Student: What are the target and the starting binder?

Tutor: The target is an RNase H type-1 domain-containing protein from Falseniella ignava: MIQIYTDAAYHPVQKTAGIGIVIDGAQRYQYQYYLTDVDDNHQTEFAAAIIAMHHLKGIASPIELIQYQSDSQIVIDSIHKRYAKKERYERLLENLLRYIDAYSLFFAKWVSERDNRYADQLARQALHQAKEAIPIDQLCLRFDCDQN

The binder is an 85-residue minibinder: QEFSKLSEELNEIRFKLLAYAAQFSPEAKALYERLKKAGGSQVALSKEDLQEIYDIFEEVSKSPGYPEYEREQGKKAVEIMKALQ

Folding the sequences together gives this model.
């Protein structure tokens, strides 16, 4: 089983976010990213999930058991329902589901902020470091998330 | 050799489903830990063990005590267990 934790630390004034990702299986992987030109915190939580799934392609086979964990209720509900109520999240969800659909044993779970604290710490650290900015509109160019 | 590889892949999926079931049942958790020590996916699950795993996911899929997303994931796990029979 591979456990994935994601979180985003959103700065509403600067319109930036730090991204924290943990992928824990036979080995433990940690990733941090810094996003700019973001519109809201929910967008950044979808972005965190997309980036995590991008890295997972080099780590897991399609039959690996994947448990994705987030404290974002919108991300968890959207994955389950395969539908986002807001039009601005529809494209992000489509890109996320394209990754998810490669895995036969993918399960998502909501977790509390306390149980997600290490991913949160990574996200806050990335926000403060503010290194190697990725504009949100370049997310799929950087992580290949709109490929068929 | 191809039948042997397919059998190993099926056992691996079944063991992974047991690992997932262990999150919902203390009995499944105990079974998972015992089999993990005994060789993990190298150990064939009995028909009785597979039925227990199936029953756990069926209960999750139907129980109002679980969030809707977990109930739907329970249904997915039941369908996978059926496909592995």
């Amino acid at each position: 089983m591979i456990q994935i934790y994601t979180d985003a630390a959103y700065h509403p004034v600067q319109k930036t976010a730090g991204i924290g990702i943990v992928i824990d299986g036979a080995q433990r992987y940690q990733y941090q990213y810094y996003l700019t030109d973001v519109d809201d915190n929910h967008q950044t939580e979808f972005a965190a999930a997309i980036i995590a799934m991008h890295h997972l392609k080099g780590i897991a086979s399609p039959i690996e058991l994947i448990q994705y964990q987030s404290d974002s209720q919108i991300v968890i509900d959207s994955i389950h329902k395969r539908y986002a109520k807001k039009e601005r999240y529809e494209r992000l969800l489509e890109n996320l589901l394209r990754y998810i659909d490669a895995y036969s044993l993918f399960f998502a779970k909501w977790v509390s902020e306390r149980d997600n604290r290490y991913a949160d710490q990574l996200a806050r650290q990335a926000l403060h470091q503010a290194k190697e900015a990725i504009p949100i509109d370049q997310l799929c160019l950087r992580f290949d998330c709109d490929q068929n | 050799q191809e039948f042997s590889k397919l059998s190993e892949e099926l056992n691996e999926i079944r063991f992974k489903l047991l690992a997932y079931a262990a999150q919902f049942s203390p009995e499944a958790k105990a079974l998972y830990e015992r089999l993990k020590k005994a060789g993990g996916s190298q150990v064939a699950l009995s028909k009785e063990d597979l039925q227990e795993i199936y029953d756990i996911f069926e209960e999750v899929s139907k129980s109002p005590g679980y969030p809707e997303y977990e109930r739907e994931q329970g249904k997915k796990a039941v369908e996978i267990m059926k496909a592995l029979q």

Student: Where is the site?

Tutor: It spans the target's strand residues Q3, Q67 and F106 to W110, loop residues M1, I63 to L65, S104 and L105, and helical residues Q73, I76 and H80. All structures and outcomes here are computed predictions, with no assay behind them. Each variant is compared with the template, the best design so far. The first template is the starting binder, which has no reliable pose on the target.

Student: Judge the K16F variant: does predicted binding drop?

Tutor: Yes, it drops. An aromatic ring replaces a positive charge in the binder's helix 1, but neither design docks convincingly, so contacts cannot say why.

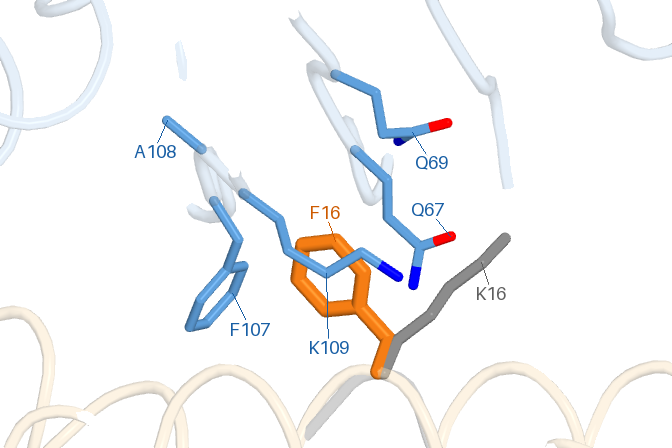
K16F near target F107, with the starting binder overlaid on the variant's pose; close-ups show old side chains gray, new ones orange and target residues blue. Only one of the repeated predictions is pictured each time, with dashes for its possible hydrogen bonds; the description keeps to bonds found in a majority of the models.

Student: Would Y69L help or hurt the predicted interaction?

Tutor: Hurt. Helix 4 gives up a ring and its hydroxyl, and the placement remains uncertain.

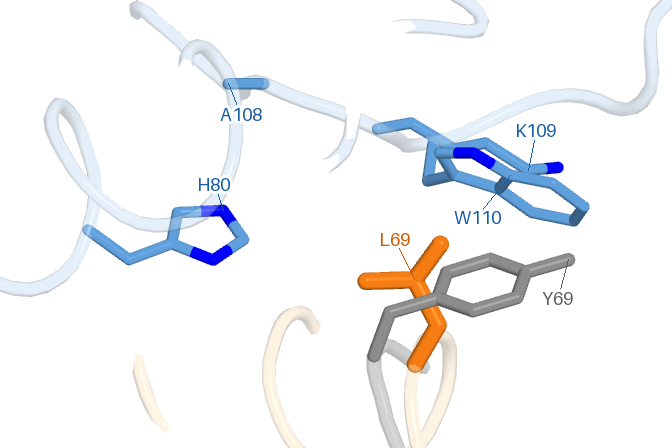
Y69L near target K109 and W110, with the starting binder overlaid on the variant's pose.

Student: Would swapping the template for the K16R variant improve predicted binding?

Tutor: No, a setback. Arginine keeps the charge and offers more hydrogen-bond donors, yet no dependable pose emerges.

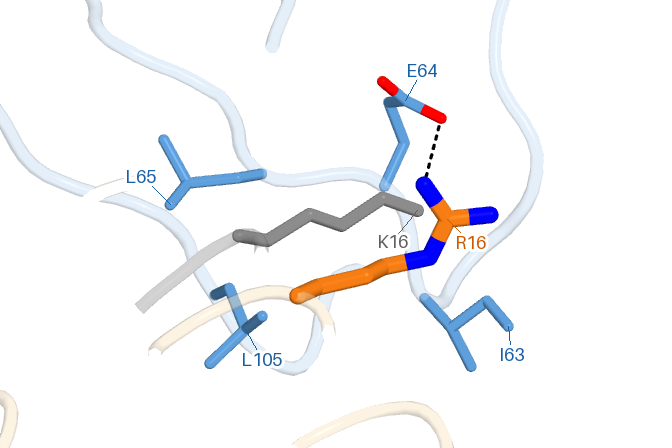
K16R near target I63, E64 and L65.

Student: True or false: Q23F with I80V is predicted to bind less tightly than the template.

Tutor: True. Helix 1 gains a ring and helix 4 loses a methyl group. The pose stays unresolved, and neither substitution can be blamed alone.

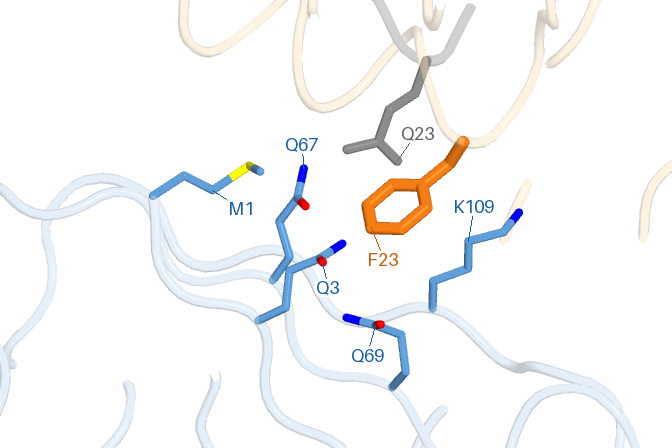
Q23F near target Q3 and Q67.

Student: Up, down or flat: predicted binding after Y20N?

Tutor: Down. A small amide replaces a broad aromatic surface in helix 1, though there are no trustworthy contacts to compare.

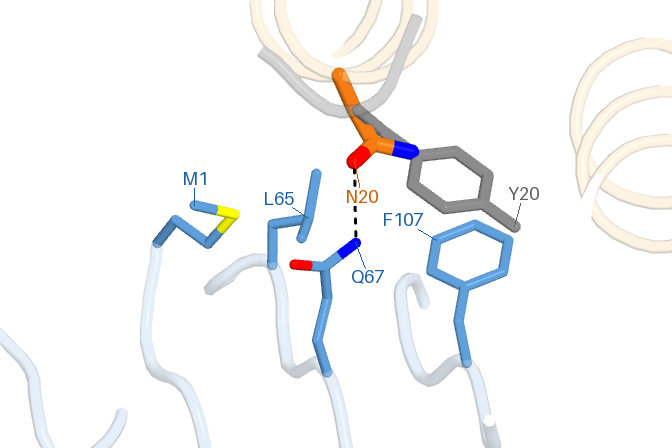
Y20N near target L65 and F107.

Student: My colleague expects E70M to bind more poorly than the template. Do the predictions agree?

Tutor: Yes, they do. Trading an acid for a hydrophobic side chain in helix 4 leaves the docking in doubt.

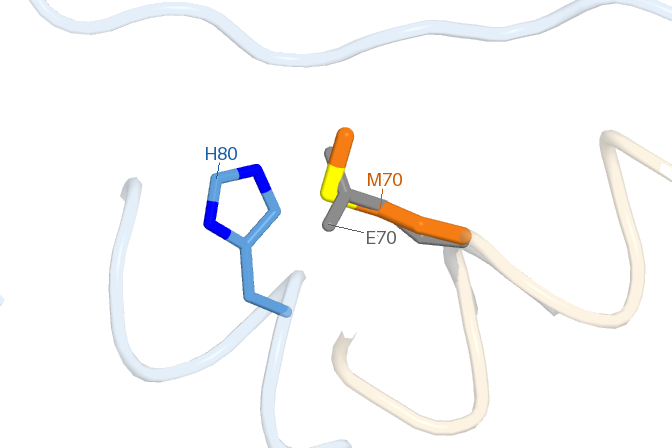
E70M near target H80, with the starting binder overlaid on the variant's pose.

Student: Judge E68K with E72S: does computed binding drop?

Tutor: Yes, it drops. Helix 4 loses two negative charges and gains a positive one. Without a settled pose, the cause is unclear.

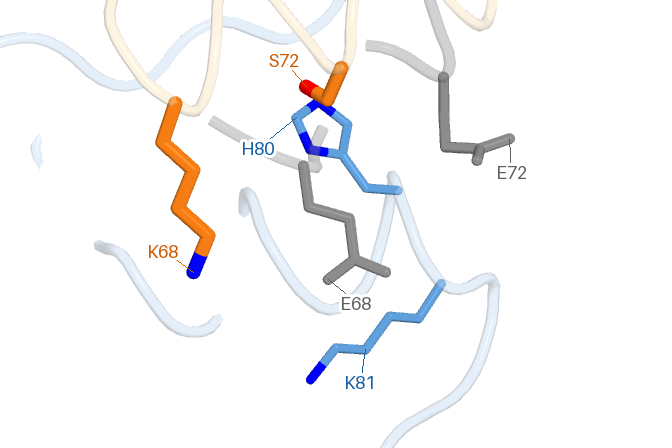
E68K and E72S near target H80 and K81.

Student: Would Y69F help or hurt in the model?

Tutor: Hurt. Only the hydroxyl goes, so perhaps it matters, since leucine lacks it too. No reliable contacts support that guess.

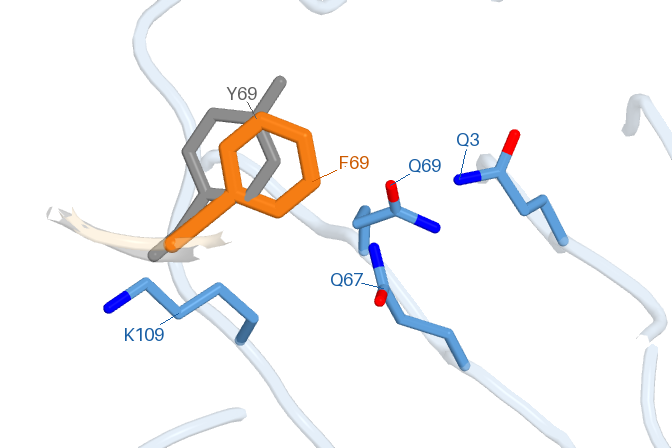
Y69F near target Q67 and K109, with the starting binder overlaid on the variant's pose.

Student: Would moving to K16Q improve predicted binding?

Tutor: Yes, an improvement, and it becomes the template. A credible pose appears, with binder Q16 hydrogen-bonding to the target's M1 backbone and to E64, and resting against L65. A neutral amide can both donate and accept hydrogen bonds, which may suit these loops better than phenylalanine's ring or the long cations of lysine and arginine.

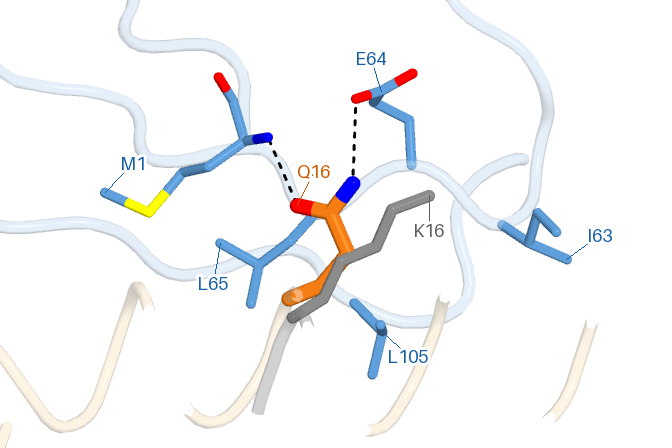
K16Q near target M1, E64 and L65.

Student: True or false: E9K with Y20N is predicted to bind less tightly than this template.

Tutor: True, far less tightly, and the pose becomes unreliable. In the template's helix 1, E9 lies against target I63, and Y20 covers target L65 and F107. Losing that ring is a plausible cause, since Y20N also hurt alone, but the charge reversal may contribute.

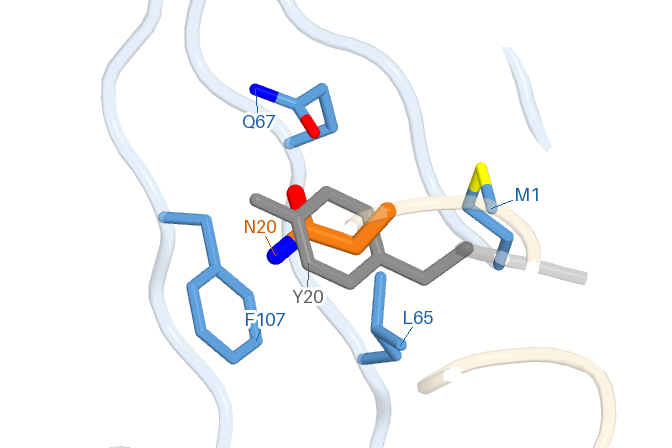
Y20N near target L65, Q67 and F107.

Student: Up, down or flat: computed binding after Q16V?

Tutor: Sharply down, with no convincing pose left. Valine is short and nonpolar, so it cannot make glutamine's hydrogen bonds to target M1 and E64. That strengthens the inference that this position needs an amide with some reach.

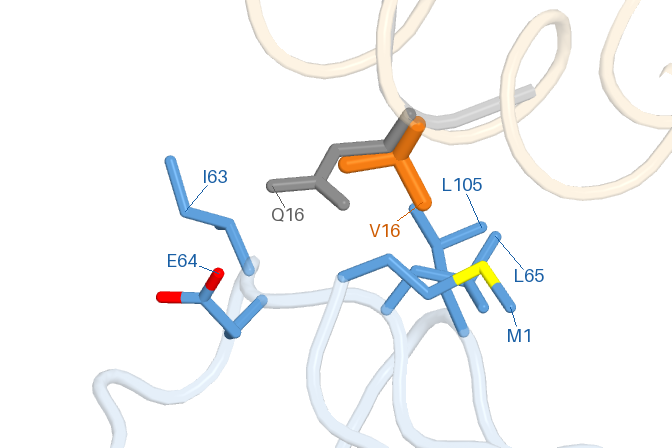
Q16V near target M1, E64 and L65, overlaid on the template's pose.

Student: My colleague thinks L17P with K76F binds more poorly. Is that the prediction?

Tutor: Yes, much more poorly, and the docking turns uncertain. Binder L17 only grazes target L65, but proline tends to disrupt a helix. In helix 4, K76 hydrogen-bonds to the target's F106 backbone, which phenylalanine's side chain cannot do. Either substitution could be responsible.

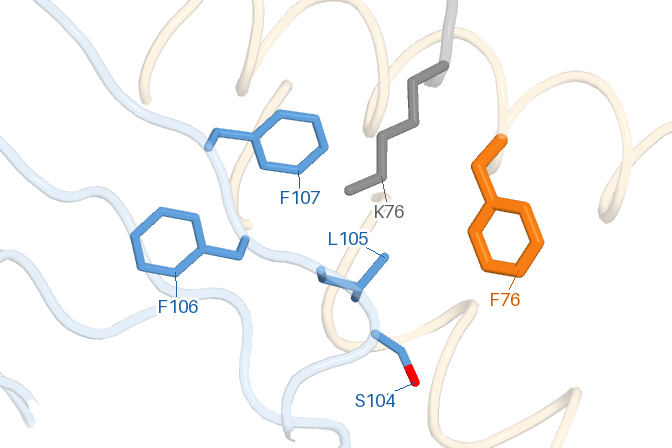
K76F near target F106 and F107, overlaid on the template's pose.

Student: Judge L17T alone: does predicted binding drop?

Tutor: Yes, steeply, and the pose is again in doubt. Leucine's faint contact with target L65 hardly explains so large a loss. Threonine, like proline, favors helices less than leucine does, so L17 may support the binder's own structure.

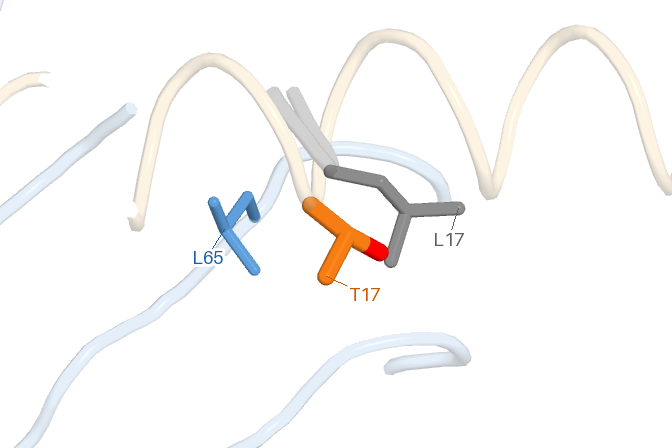
L17T near target L65.

Student: Would the binder's Q73N help or hurt the modelled interaction?

Tutor: Help, greatly, and it is the new template. Both amides, in helix 4, lean on target F107 and hydrogen-bond to the A108 backbone, so the differences lie elsewhere. Binder Q16 gains a bond to the target's I63 backbone, and binder A77 now meets F107. Binder E12 no longer sits close to the like-charged target E64, while binder Y69 loses touch with target H80. The shorter side chain may let the binder seat more snugly.

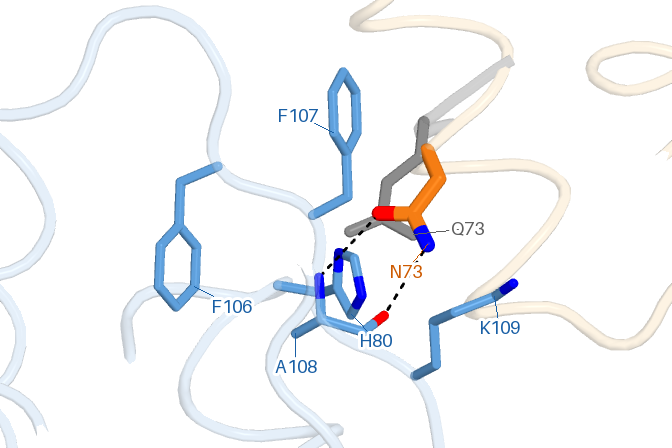
Q73N near target F107 and A108.

Student: Would adopting I13M with I80V improve predicted binding?

Tutor: Yes, an improvement, and both carry forward. In helix 1, M13 touches target I63 and L105 as isoleucine did, and in helix 4, V80 keeps the contact with L105. Binder L17 now reaches L105 as well. Flexible methionine and smaller valine may fit better around that leucine, but their contributions cannot be separated.

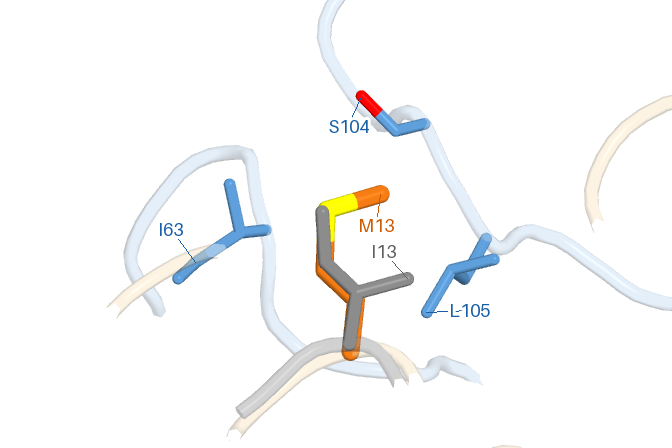
I13M near target I63 and L105.

Student: True or false: E58L is predicted to bind less tightly than the template.

Tutor: False; it is roughly equal, so the template stays. Neither residue at this helix 3 position makes lasting contact with the target.

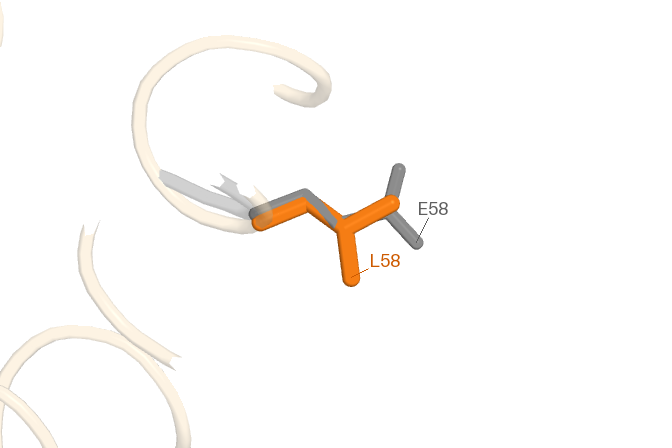
E58L, with no target residue close enough to draw.

Student: Up, down or flat: predicted binding after K76L?

Tutor: Far down. Leucine still lies against target F107, but the hydrogen bond to the F106 backbone disappears, and binder Y69 loses contact with target I76. Lysine's amine probably anchors helix 4 to a backbone carbonyl, a job neither leucine nor phenylalanine can do.

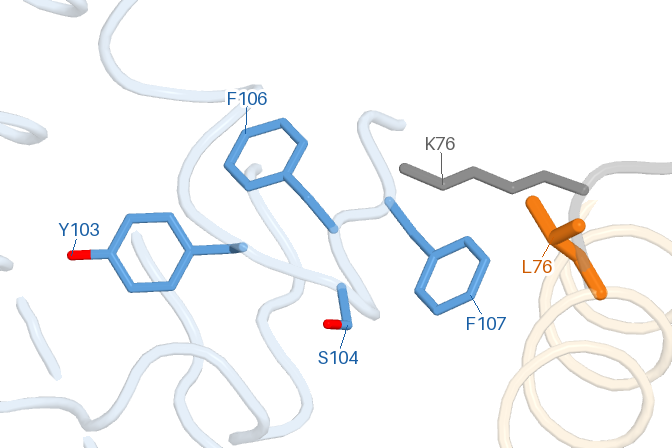
K76L near target F106 and F107.

Student: My colleague expects V80A to bind more poorly. What do the predictions say?

Tutor: No, binding is comparable, and the template keeps valine. Alanine only brushes target L105, where valine sits against it, suggesting that bulk here adds little.

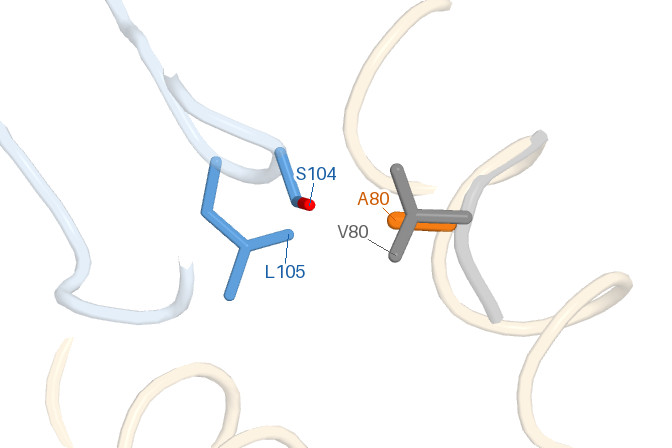
V80A near target S104 and L105.

Student: Judge G65K: does computed binding drop?

Tutor: No, it holds steady, and the template is unchanged. Neither glycine nor lysine in this binder loop consistently touches the target.

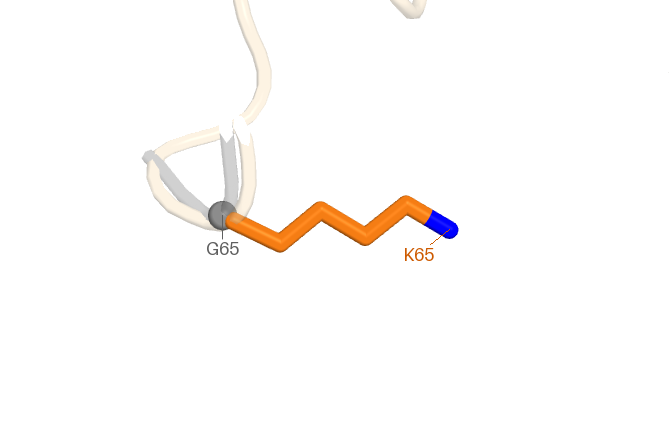
G65K, with no target residue close enough to draw.

Student: Which design is best overall?

Tutor: The one carrying I13M, K16Q, Q73N and I80V, which has a confidently modelled interface and is predicted to bind far better than the start: QEFSKLSEELNEMRFQLLAYAAQFSPEAKALYERLKKAGGSQVALSKEDLQEIYDIFEEVSKSPGYPEYERENGKKAVEVMKALQ

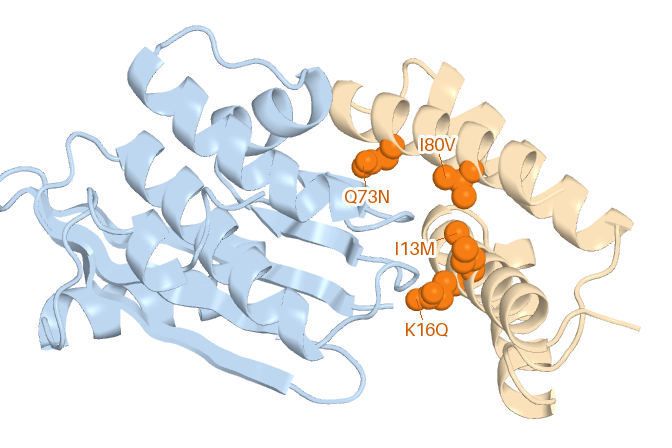
The final complex, with the target pale blue, the binder pale orange and side chains that differ from the start as orange spheres.

Student: What does this target want from a binder?

Tutor: The predictions favor polar side chains that reach its backbone, surrounded by hydrophobic packing, all presented by helices 1 and 4. Binder position 16 favors glutamine, which in the final model bonds to the backbones of target M1, I63 and L65. Position 73 favors the shorter amide, asparagine, for target A108, and position 76 favors lysine for target F106.

Around these, binder M13, L17 and V80 cover target L105, while binder Y20 and A77 meet target F107. Binder Y69 lies against target I76, K109 and W110, and bonds to the W110 backbone. At the edges, binder E9 and E12 touch target I63, binder Q23 bonds to target Q67, and binder E72 meets target H80.

The predictions argue against nonpolar residues at binder positions 16 and 76, a positive charge at 16, and poor helix formers at 17. They also favor keeping tyrosine at 20 and 69, though those were changed singly only while the pose was uncertain. Position 80 tolerates alanine, and the substitutions at 58 and 65, away from the interface, make little difference.